Side-chain recognition between a minibinder and a DUF2867 protein

The target was a DUF2867 domain-containing protein from Bacillales, possibly a single domain of the full protein. Its binding site combined helices, strands and loops, with many aromatic and aliphatic side chains alongside several arginines and lysines.

Target sequence: MKLIDKYLPRWDFAKCNQILLNNKEIPENSIMNHVDFGKSRIIRFLFFLRGLSTKKLNFDKALRAGFILLDQNKSEIVLGLIAQPWKLKGNIIHTTPSGFSEFDQSDFIKAAWNFRYEKKQDGLYLTTETRIHCTSKNAHKKFSIYWSFIGFFSGVIRNAMLKIIKSELSKDLV

The binder was a 76-residue design with four helices.

Starting sequence: SEEEELEEFLAELEEQERRYRRARRRGGEEGEEEAEELEAEGFYQLFANPAYYVYLRRKVLASRNPRLIRRFRRRF

Predicted complex (target, then binder):
């Protein structure tokens, strides 16, 4: 069972991407916690357009930004976010994993975002899934406006992140 | 309206960019802390804010820089 199913079993929007890894086995170390996504040329380009620094764009930066570390095991890491994305700063709710699960206040979205290893017949894959649950009809309406603009864009970002993680994992194969 | 909400988000993103530039120019401990906070907000916006793509696309097109436009369109 996926950890993301534990924390967000129902959703209104979802996207999933995957990449075939060079590794044969799930890594022993939690290397994903330390990956710097600022090494991605695409992410650097997007931050360059905003004039923002790309140093140390890792999951610690995500936690500082308001994401919640919901759960982690050897094969999966799950982050959560409770916010109003139609506002610039997002009105982010800071809470615990149980607080995330129990949160039901109107006019928010609850997002769950994972990275998970999957062993398949042709090799080891890394998958990433983003699930969005809207806590009201108004939240659904507001978020759907932006989802129609960003579906393609977010796919490019997700693939860039998968490529960086794959690259970092491959360095440890020697 | 939907157009008005989008324009408000885009204006707020422009203001955030101006704040970031000012914090970087100011420097020191206060400037670095403000800049780091704005960088974390940028991380959130990259991955969670649906207006981010629209803002970047408009900024790239407004630049009238054919190399920048070509690079952006190749990826997006």
């Amino acid at each position: 069972m996926k950890l993301i199913d534990k924390y967000l079993p129902r959703w209104d929007f979802a996207k999933c991407n995957q990449i075939l890894l060079n590794n044969k086995e799930i890594p022993e170390n939690s290397i994903m916690n330390h990956v710097d996504f600022g090494k991605s040329r695409i992410i650097r380009f997007l931050f360059f357009l905003r004039g923002l620094s790309t140093k140390k764009l890792n999951f610690d930066k995500a936690l500082r930004a308001g994401f919640i570390l919901l759960d982690q095991n050897k094969s999966e890491i799950v982050l959560g976010l409770i916010a109003q994305p139609w506002k610039l700063k997002g009105n982010i709710i800071h809470t615990t994993p149980s607080g995330f699960s129990e949160f039901d206040q109107s006019d928010f979205i609850k997002a769950a975002w994972n990275f998970r290893y999957e062993k398949k017949q042709d090799g080891l894959y890394l998958t990433t899934e983003t699930r969005i649950h809207c806590t009201s009809k108004n939240a659904h309406k507001k978020f759907s406006i932006y989802w129609s603009f960003i579906g393609f864009f977010s796919g490019v970002i997700r693939n860039a992140m998968l490529k960086i993680i794959k690259s970092e994992l491959s360095k440890d194969l020697v | 309206s939907e157009e008005e909400e989008l324009e408000e988000f885009l204006a707020e993103l422009e203001e955030q960019e101006r704040r970031y530039r000012r914090a970087r120019r100011r420097g020191g401990e206060e400037g670095e802390e403000e800049a780091e906070e704005l960088e974390a907000e940028g991380f959130y916006q990259l991955f969670a804010n649906p207006a981010y793509y629209v803002y970047l696309r408009r900024k790239v097109l407004a630049s009238r820089n054919p190399r920048l436009i070509r690079r952006f369109r190749r990826r997006f």

All complexes described here were computer models, and the binding outcomes were predicted from them rather than measured. Each variant was made from the best design so far, called the template, and compared with it.

1. Tyr52Phe was predicted to leave binding essentially unchanged. In binder helix 3, the tyrosine had hydrogen-bonded to the backbone of target Leu46 and rested against target Arg50. Phenylalanine kept the Arg50 contact but lost the hydrogen bond, suggesting that the hydroxyl contributed little overall. The starting design remained the template.

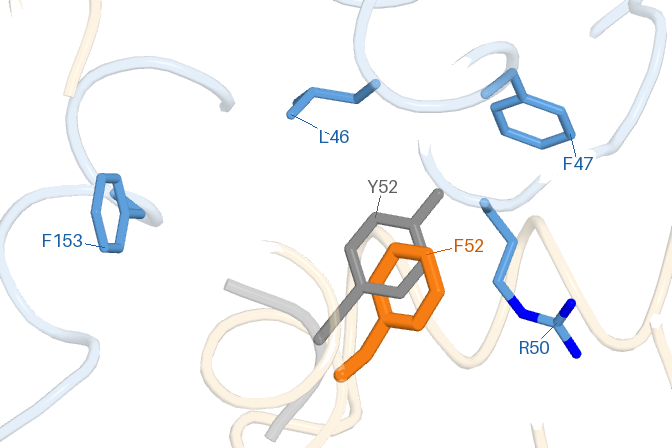
Tyr52Phe, with the old side chain in gray, the new one in orange, and target Leu46, Phe47, Arg50 and Phe153 in blue. Dashes in these pictures mark polar contacts in a single prediction; the text follows the consensus of the predictions, so the two can differ.

2. Phe9Asp/Gln16Met was predicted to diminish binding and was set aside. In helix 1, binder Phe9 had lain against target Trp86 and Lys87, while binder Gln16 had hydrogen-bonded to target Arg50. The variant could not be placed reliably on the target. Losing either the aromatic surface or the polar amide could have been responsible.

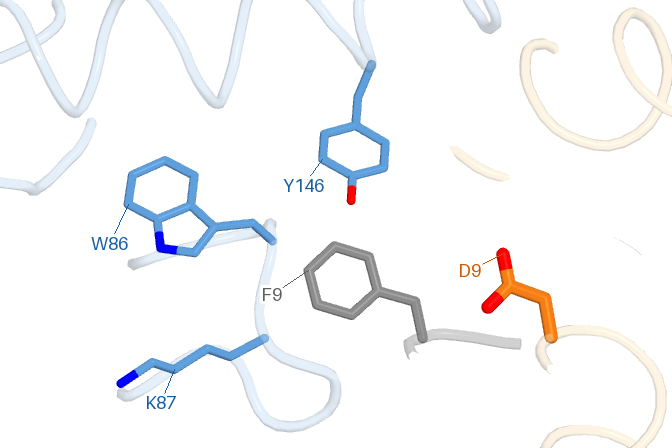
Phe9Asp, overlaid on the template's pose, with target Trp86, Lys87 and Tyr146.

3. Glu37Arg/Ala48Phe was predicted to boost binding, and both helix 2 edits entered the template. Binder residue 37 only grazed target Arg64, whichever charge it carried. Binder Ala48 had scarcely reached target Leu81 and Pro85, whereas phenylalanine settled among target Phe67, Leu81, Ala111, Thr130 and Ile132. Filling this largely nonpolar pocket was the likelier source of the gain, although the edits were not tested apart. Elsewhere, binder Glu17 gained a salt bridge to target Arg50.

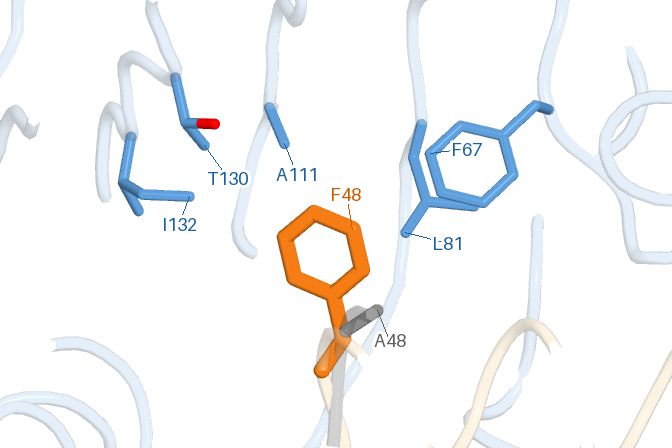
Ala48Phe with target Phe67, Leu81, Ala111, Thr130 and Ile132.

4. Glu36Asp/Phe47Leu/Asn49His was predicted to be helpful, and all three edits were carried forward. In helix 2, binder Asp36 formed salt bridges with target Lys61 and Arg64, where glutamate had bridged only to Lys61. Binder Leu47 kept its predecessor's contact with target Trp113 but exchanged target Ile157 and Met161 for Phe67. In the following loop, binder His49 hydrogen-bonded to the backbone of target Pro85, which the template's asparagine had only brushed. No single edit could be credited.

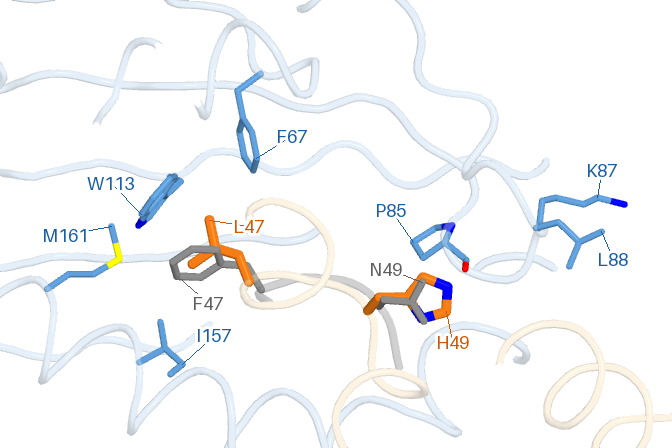
Phe47Leu/Asn49His with target Phe67, Pro85, Trp113, Ile157 and Met161.

5. For Tyr55Arg, the prediction was diminished binding, so tyrosine stayed. Its ring, on helix 3, had lain against target Arg50, whereas arginine found no stable partner on the target. An aromatic ring can associate favorably with an arginine side chain, and a second positive charge was probably a poor substitute.

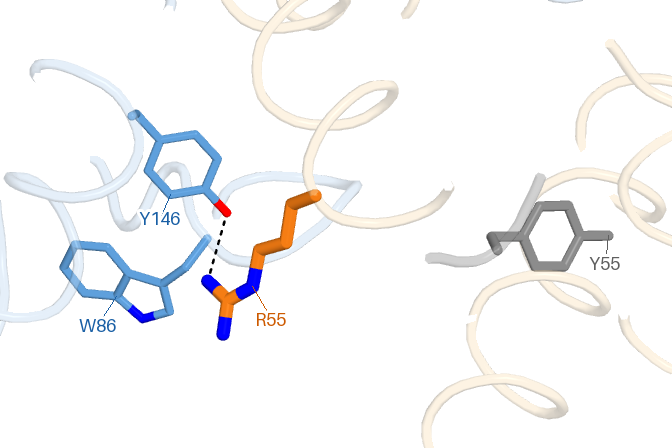
Tyr55Arg, with the old binder overlaid on the new pose, and target Trp86 and Tyr146.

6. Pro50Ile was predicted to be very harmful and was dropped. The proline, in the loop between helices 2 and 3, had contacted target Tyr146 and Ile150. With isoleucine, no dependable binding arrangement emerged. Since both residues are nonpolar, proline's compact shape or its restraint of the backbone may have been what mattered.

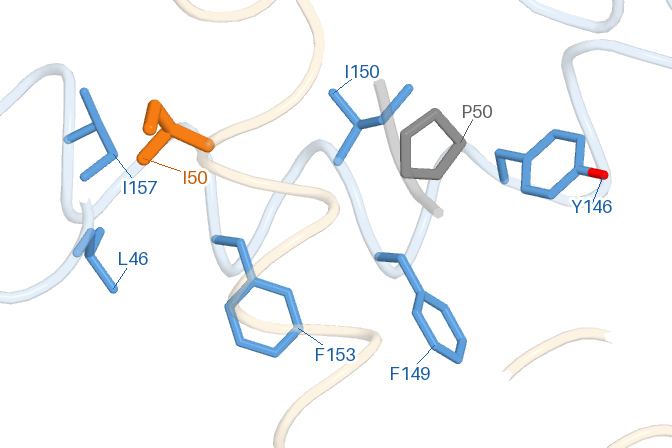
Pro50Ile, overlaid on the template's pose, with target Tyr146, Phe149, Ile150 and Phe153.

7. Arg75Leu gave a predicted boost in binding and joined the template. In helix 4, arginine had touched target Ile42, and leucine kept that contact while adding target Phe45. A branched hydrocarbon side chain probably suited these two nonpolar partners better than a long, charged one.

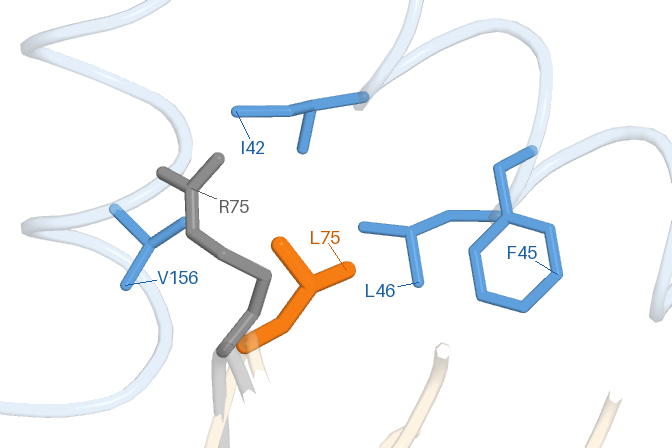
Arg75Leu with target Ile42, Phe45, Leu46 and Val156.

8. Phe72Ile was predicted to diminish binding sharply and was not kept. The helix 4 phenylalanine had pressed against target Phe45 and Leu49, but isoleucine made only marginal contact with Leu49. Binder Phe76 also lost touch with target Val156. Hydrophobicity alone appeared insufficient here without the ring's reach and broad face.

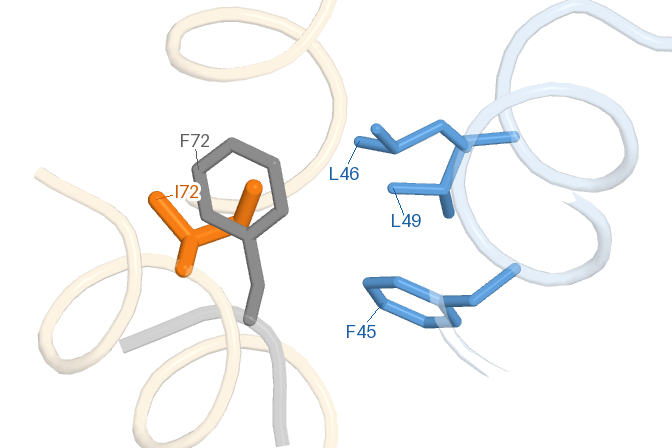
Phe72Ile with target Phe45, Leu46 and Leu49.

9. Leu13Asp was predicted to be harmful, and the template kept leucine. This helix 1 residue had contacted target Leu88 and made a backbone hydrogen bond with target Arg50. Aspartate instead formed a salt bridge with Arg50, while binder Glu17 lost its own bridge to that residue. The edit thus seemed to exchange one ion pair for another at the cost of nonpolar packing.

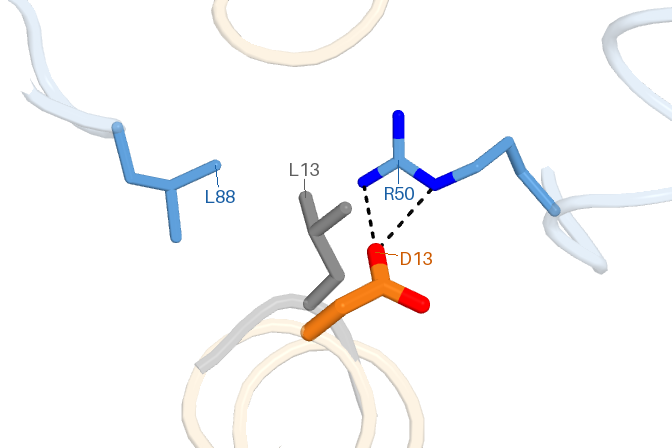
Leu13Asp with target Arg50 and Leu88.

10. Tyr52Ile was predicted to boost binding greatly and was adopted. In the template, this helix 3 tyrosine had touched target Arg50 and Phe153, and isoleucine retained only Phe153. Helix 1, however, gained contacts: binder Glu8 with target Leu88, binder Glu12 with the backbone of target Lys89, and binder Leu13 with target Arg50. Others disappeared, including the hydrogen bond from binder His49 to target Pro85. Because phenylalanine had been neutral in an earlier template, removing the ring may have let the interface settle better, though the local contacts did not explain so large a gain.

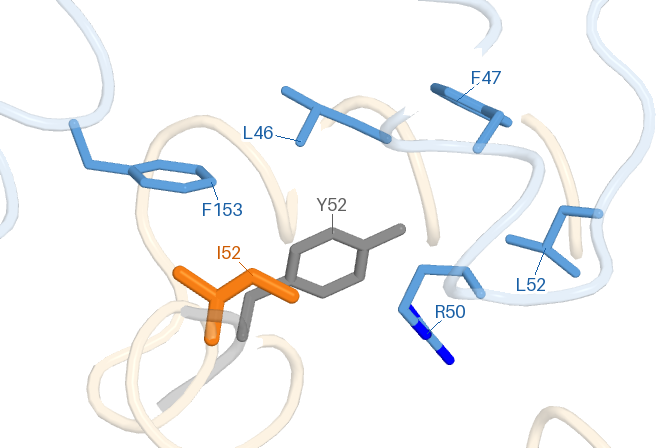
Tyr52Ile with target Leu46, Phe47, Arg50, Leu52 and Phe153.

11. Asp36Glu was predicted to be harmless but offered no advantage, so aspartate remained. Restoring the longer acid in helix 2 preserved the salt bridge to target Arg64 and gave up the one to target Lys61. Either acid appeared adequate, hinting that the gain in variant 4 owed more to its other edits.

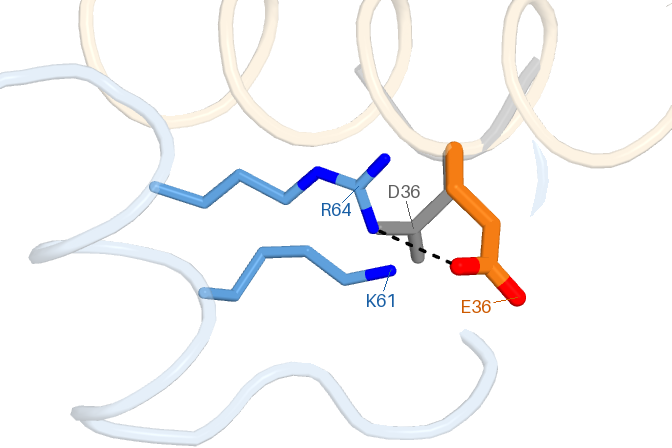
Asp36Glu with target Lys61 and Arg64.

12. With Leu56Pro, predicted binding was greatly diminished, and the edit was discarded. Leucine had reached from helix 3 to target Leu49, Arg50 and Phe153. Proline made no lasting target contact, and the binder shifted position. Proline lacks the amide hydrogen needed for helical hydrogen bonding, so distortion of the helix may have compounded the lost packing.

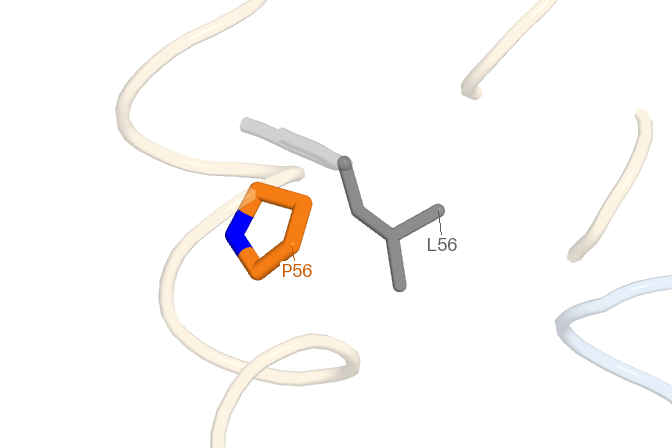
Leu56Pro, with the old binder overlaid on the new pose.

13. Phe48Lys was predicted to be severely harmful, leaving the template unchanged. The helix 2 ring had occupied the pocket lined by target Phe67, Leu81, Ile109 and Ile132, and the lysine variant yielded no trustworthy complex. Burying a charge among these side chains would probably be costly, consistent with the nonpolar preference suggested by variant 3.

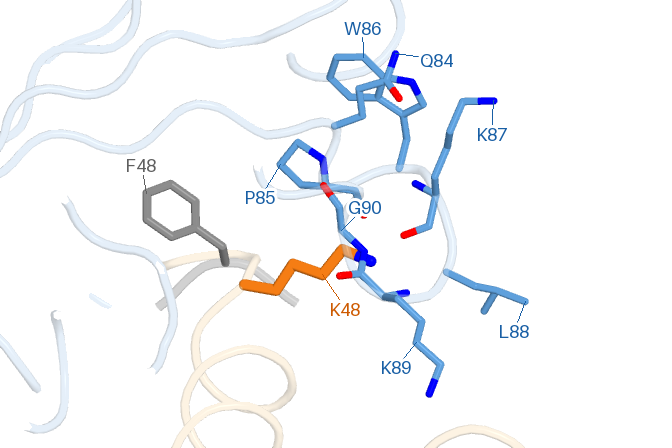
Phe48Lys, overlaid on the template's pose, with target residues Gln84 through Gly90.

14. Gln16Asp/Ala40Glu/Phe48Met was predicted to diminish binding, and none of the edits was retained. In helix 1, binder residue 16 traded its hydrogen bond with target Arg50 for a salt bridge with target Lys89. In helix 2, binder Glu40 kept alanine's contacts with target Lys61, Arg64 and Ala65 and added a bridge to Arg64. Binder Met48 touched only Leu81 in the target pocket. Poorer pocket filling may have outweighed the new ion pairs, but the individual effects were unresolved.

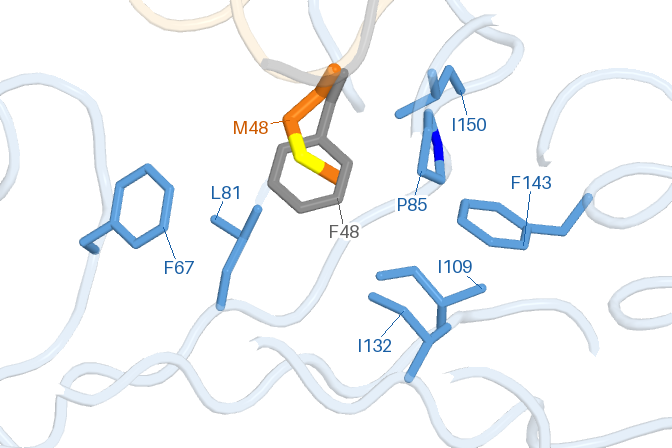
Phe48Met with target Phe67, Leu81, Ile109 and Ile132.

15. Glu17Phe was highly harmful in the prediction and was rejected. The helix 1 glutamate had lain against target Arg50 and paired with its charge, whereas the variant had no well-defined placement. Loss of that salt bridge was a plausible cause, and the same bridge had disappeared in variant 9.

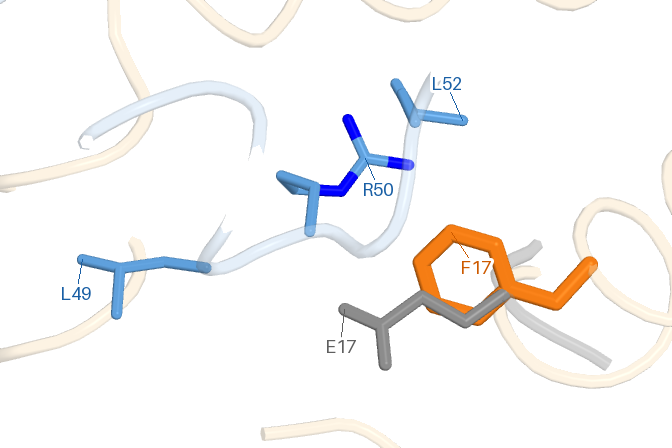
Glu17Phe with target Leu49, Arg50 and Leu52.

16. Tyr20Met/Asp36Tyr/Glu39Gln was predicted to diminish binding drastically and was not adopted. Binder Tyr20, in helix 1, had contacted target Gly51 and Leu52 and hydrogen-bonded to the backbone of target Ser53. In helix 2, binder Asp36 had paired with target Lys61 and Arg64, and binder Glu39 with Lys61. The variant's position on the target was uncertain. Removing both acids opposite this basic patch may have hurt, as may losing the tyrosine.

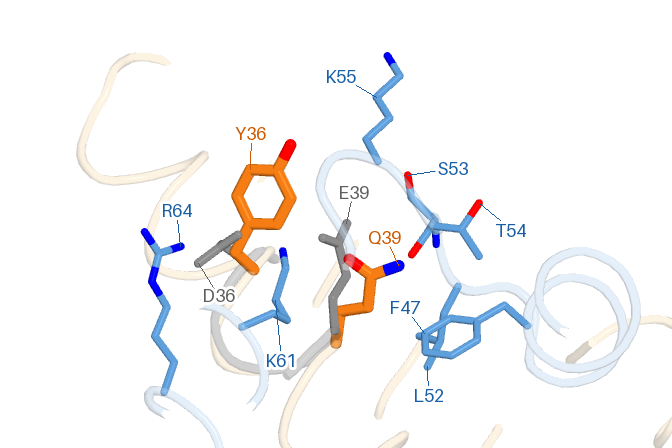
Asp36Tyr/Glu39Gln, overlaid on the template's pose, with target Ser53, Lys55, Lys61 and Arg64.

The best design was variant 10, which carried Glu36Asp/Glu37Arg/Phe47Leu/Ala48Phe/Asn49His/Tyr52Ile/Arg75Leu. Its interface was modeled with confidence, and it was predicted to bind far better than the starting design.

Final sequence: SEEEELEEFLAELEEQERRYRRARRRGGEEGEEEADRLEAEGFYQLLFHPAIYVYLRRKVLASRNPRLIRRFRRLF

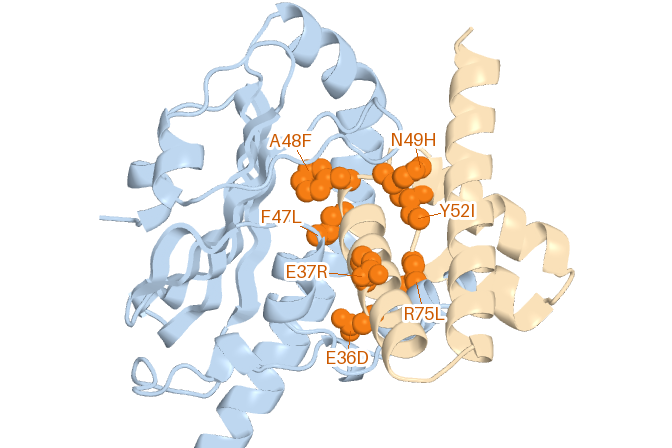
The final complex, with the target in pale blue, the binder in pale orange, and side chains that differ from the start as orange spheres.

Overall, the predictions favored nonpolar side chains shaped to each hydrophobic patch. Binder position 48 did best with phenylalanine, in the pocket around target Phe67 and Leu81. Position 52 preferred isoleucine to an aromatic ring beside target Phe153. Binder Phe72 and Leu75 covered target Ile42, Phe45 and Leu49, while binder Pro50 suited the loop and Leu56 the following helix.

The predictions also favored complementing the target's basic residues. Target Arg50 was best served by an acid at binder position 17, tyrosine at 55 and leucine at 13. Either acid worked at binder position 36, facing target Lys61 and Arg64. Support for binder Phe9, Gln16, Tyr20, Glu39, Leu47 and His49 was less direct, coming only from combined edits. The changes to avoid were charges replacing the packing residues at 13, 48 and 55, loss of the ring at 72 or the acid at 17, and proline removed from the loop or introduced into helix 3.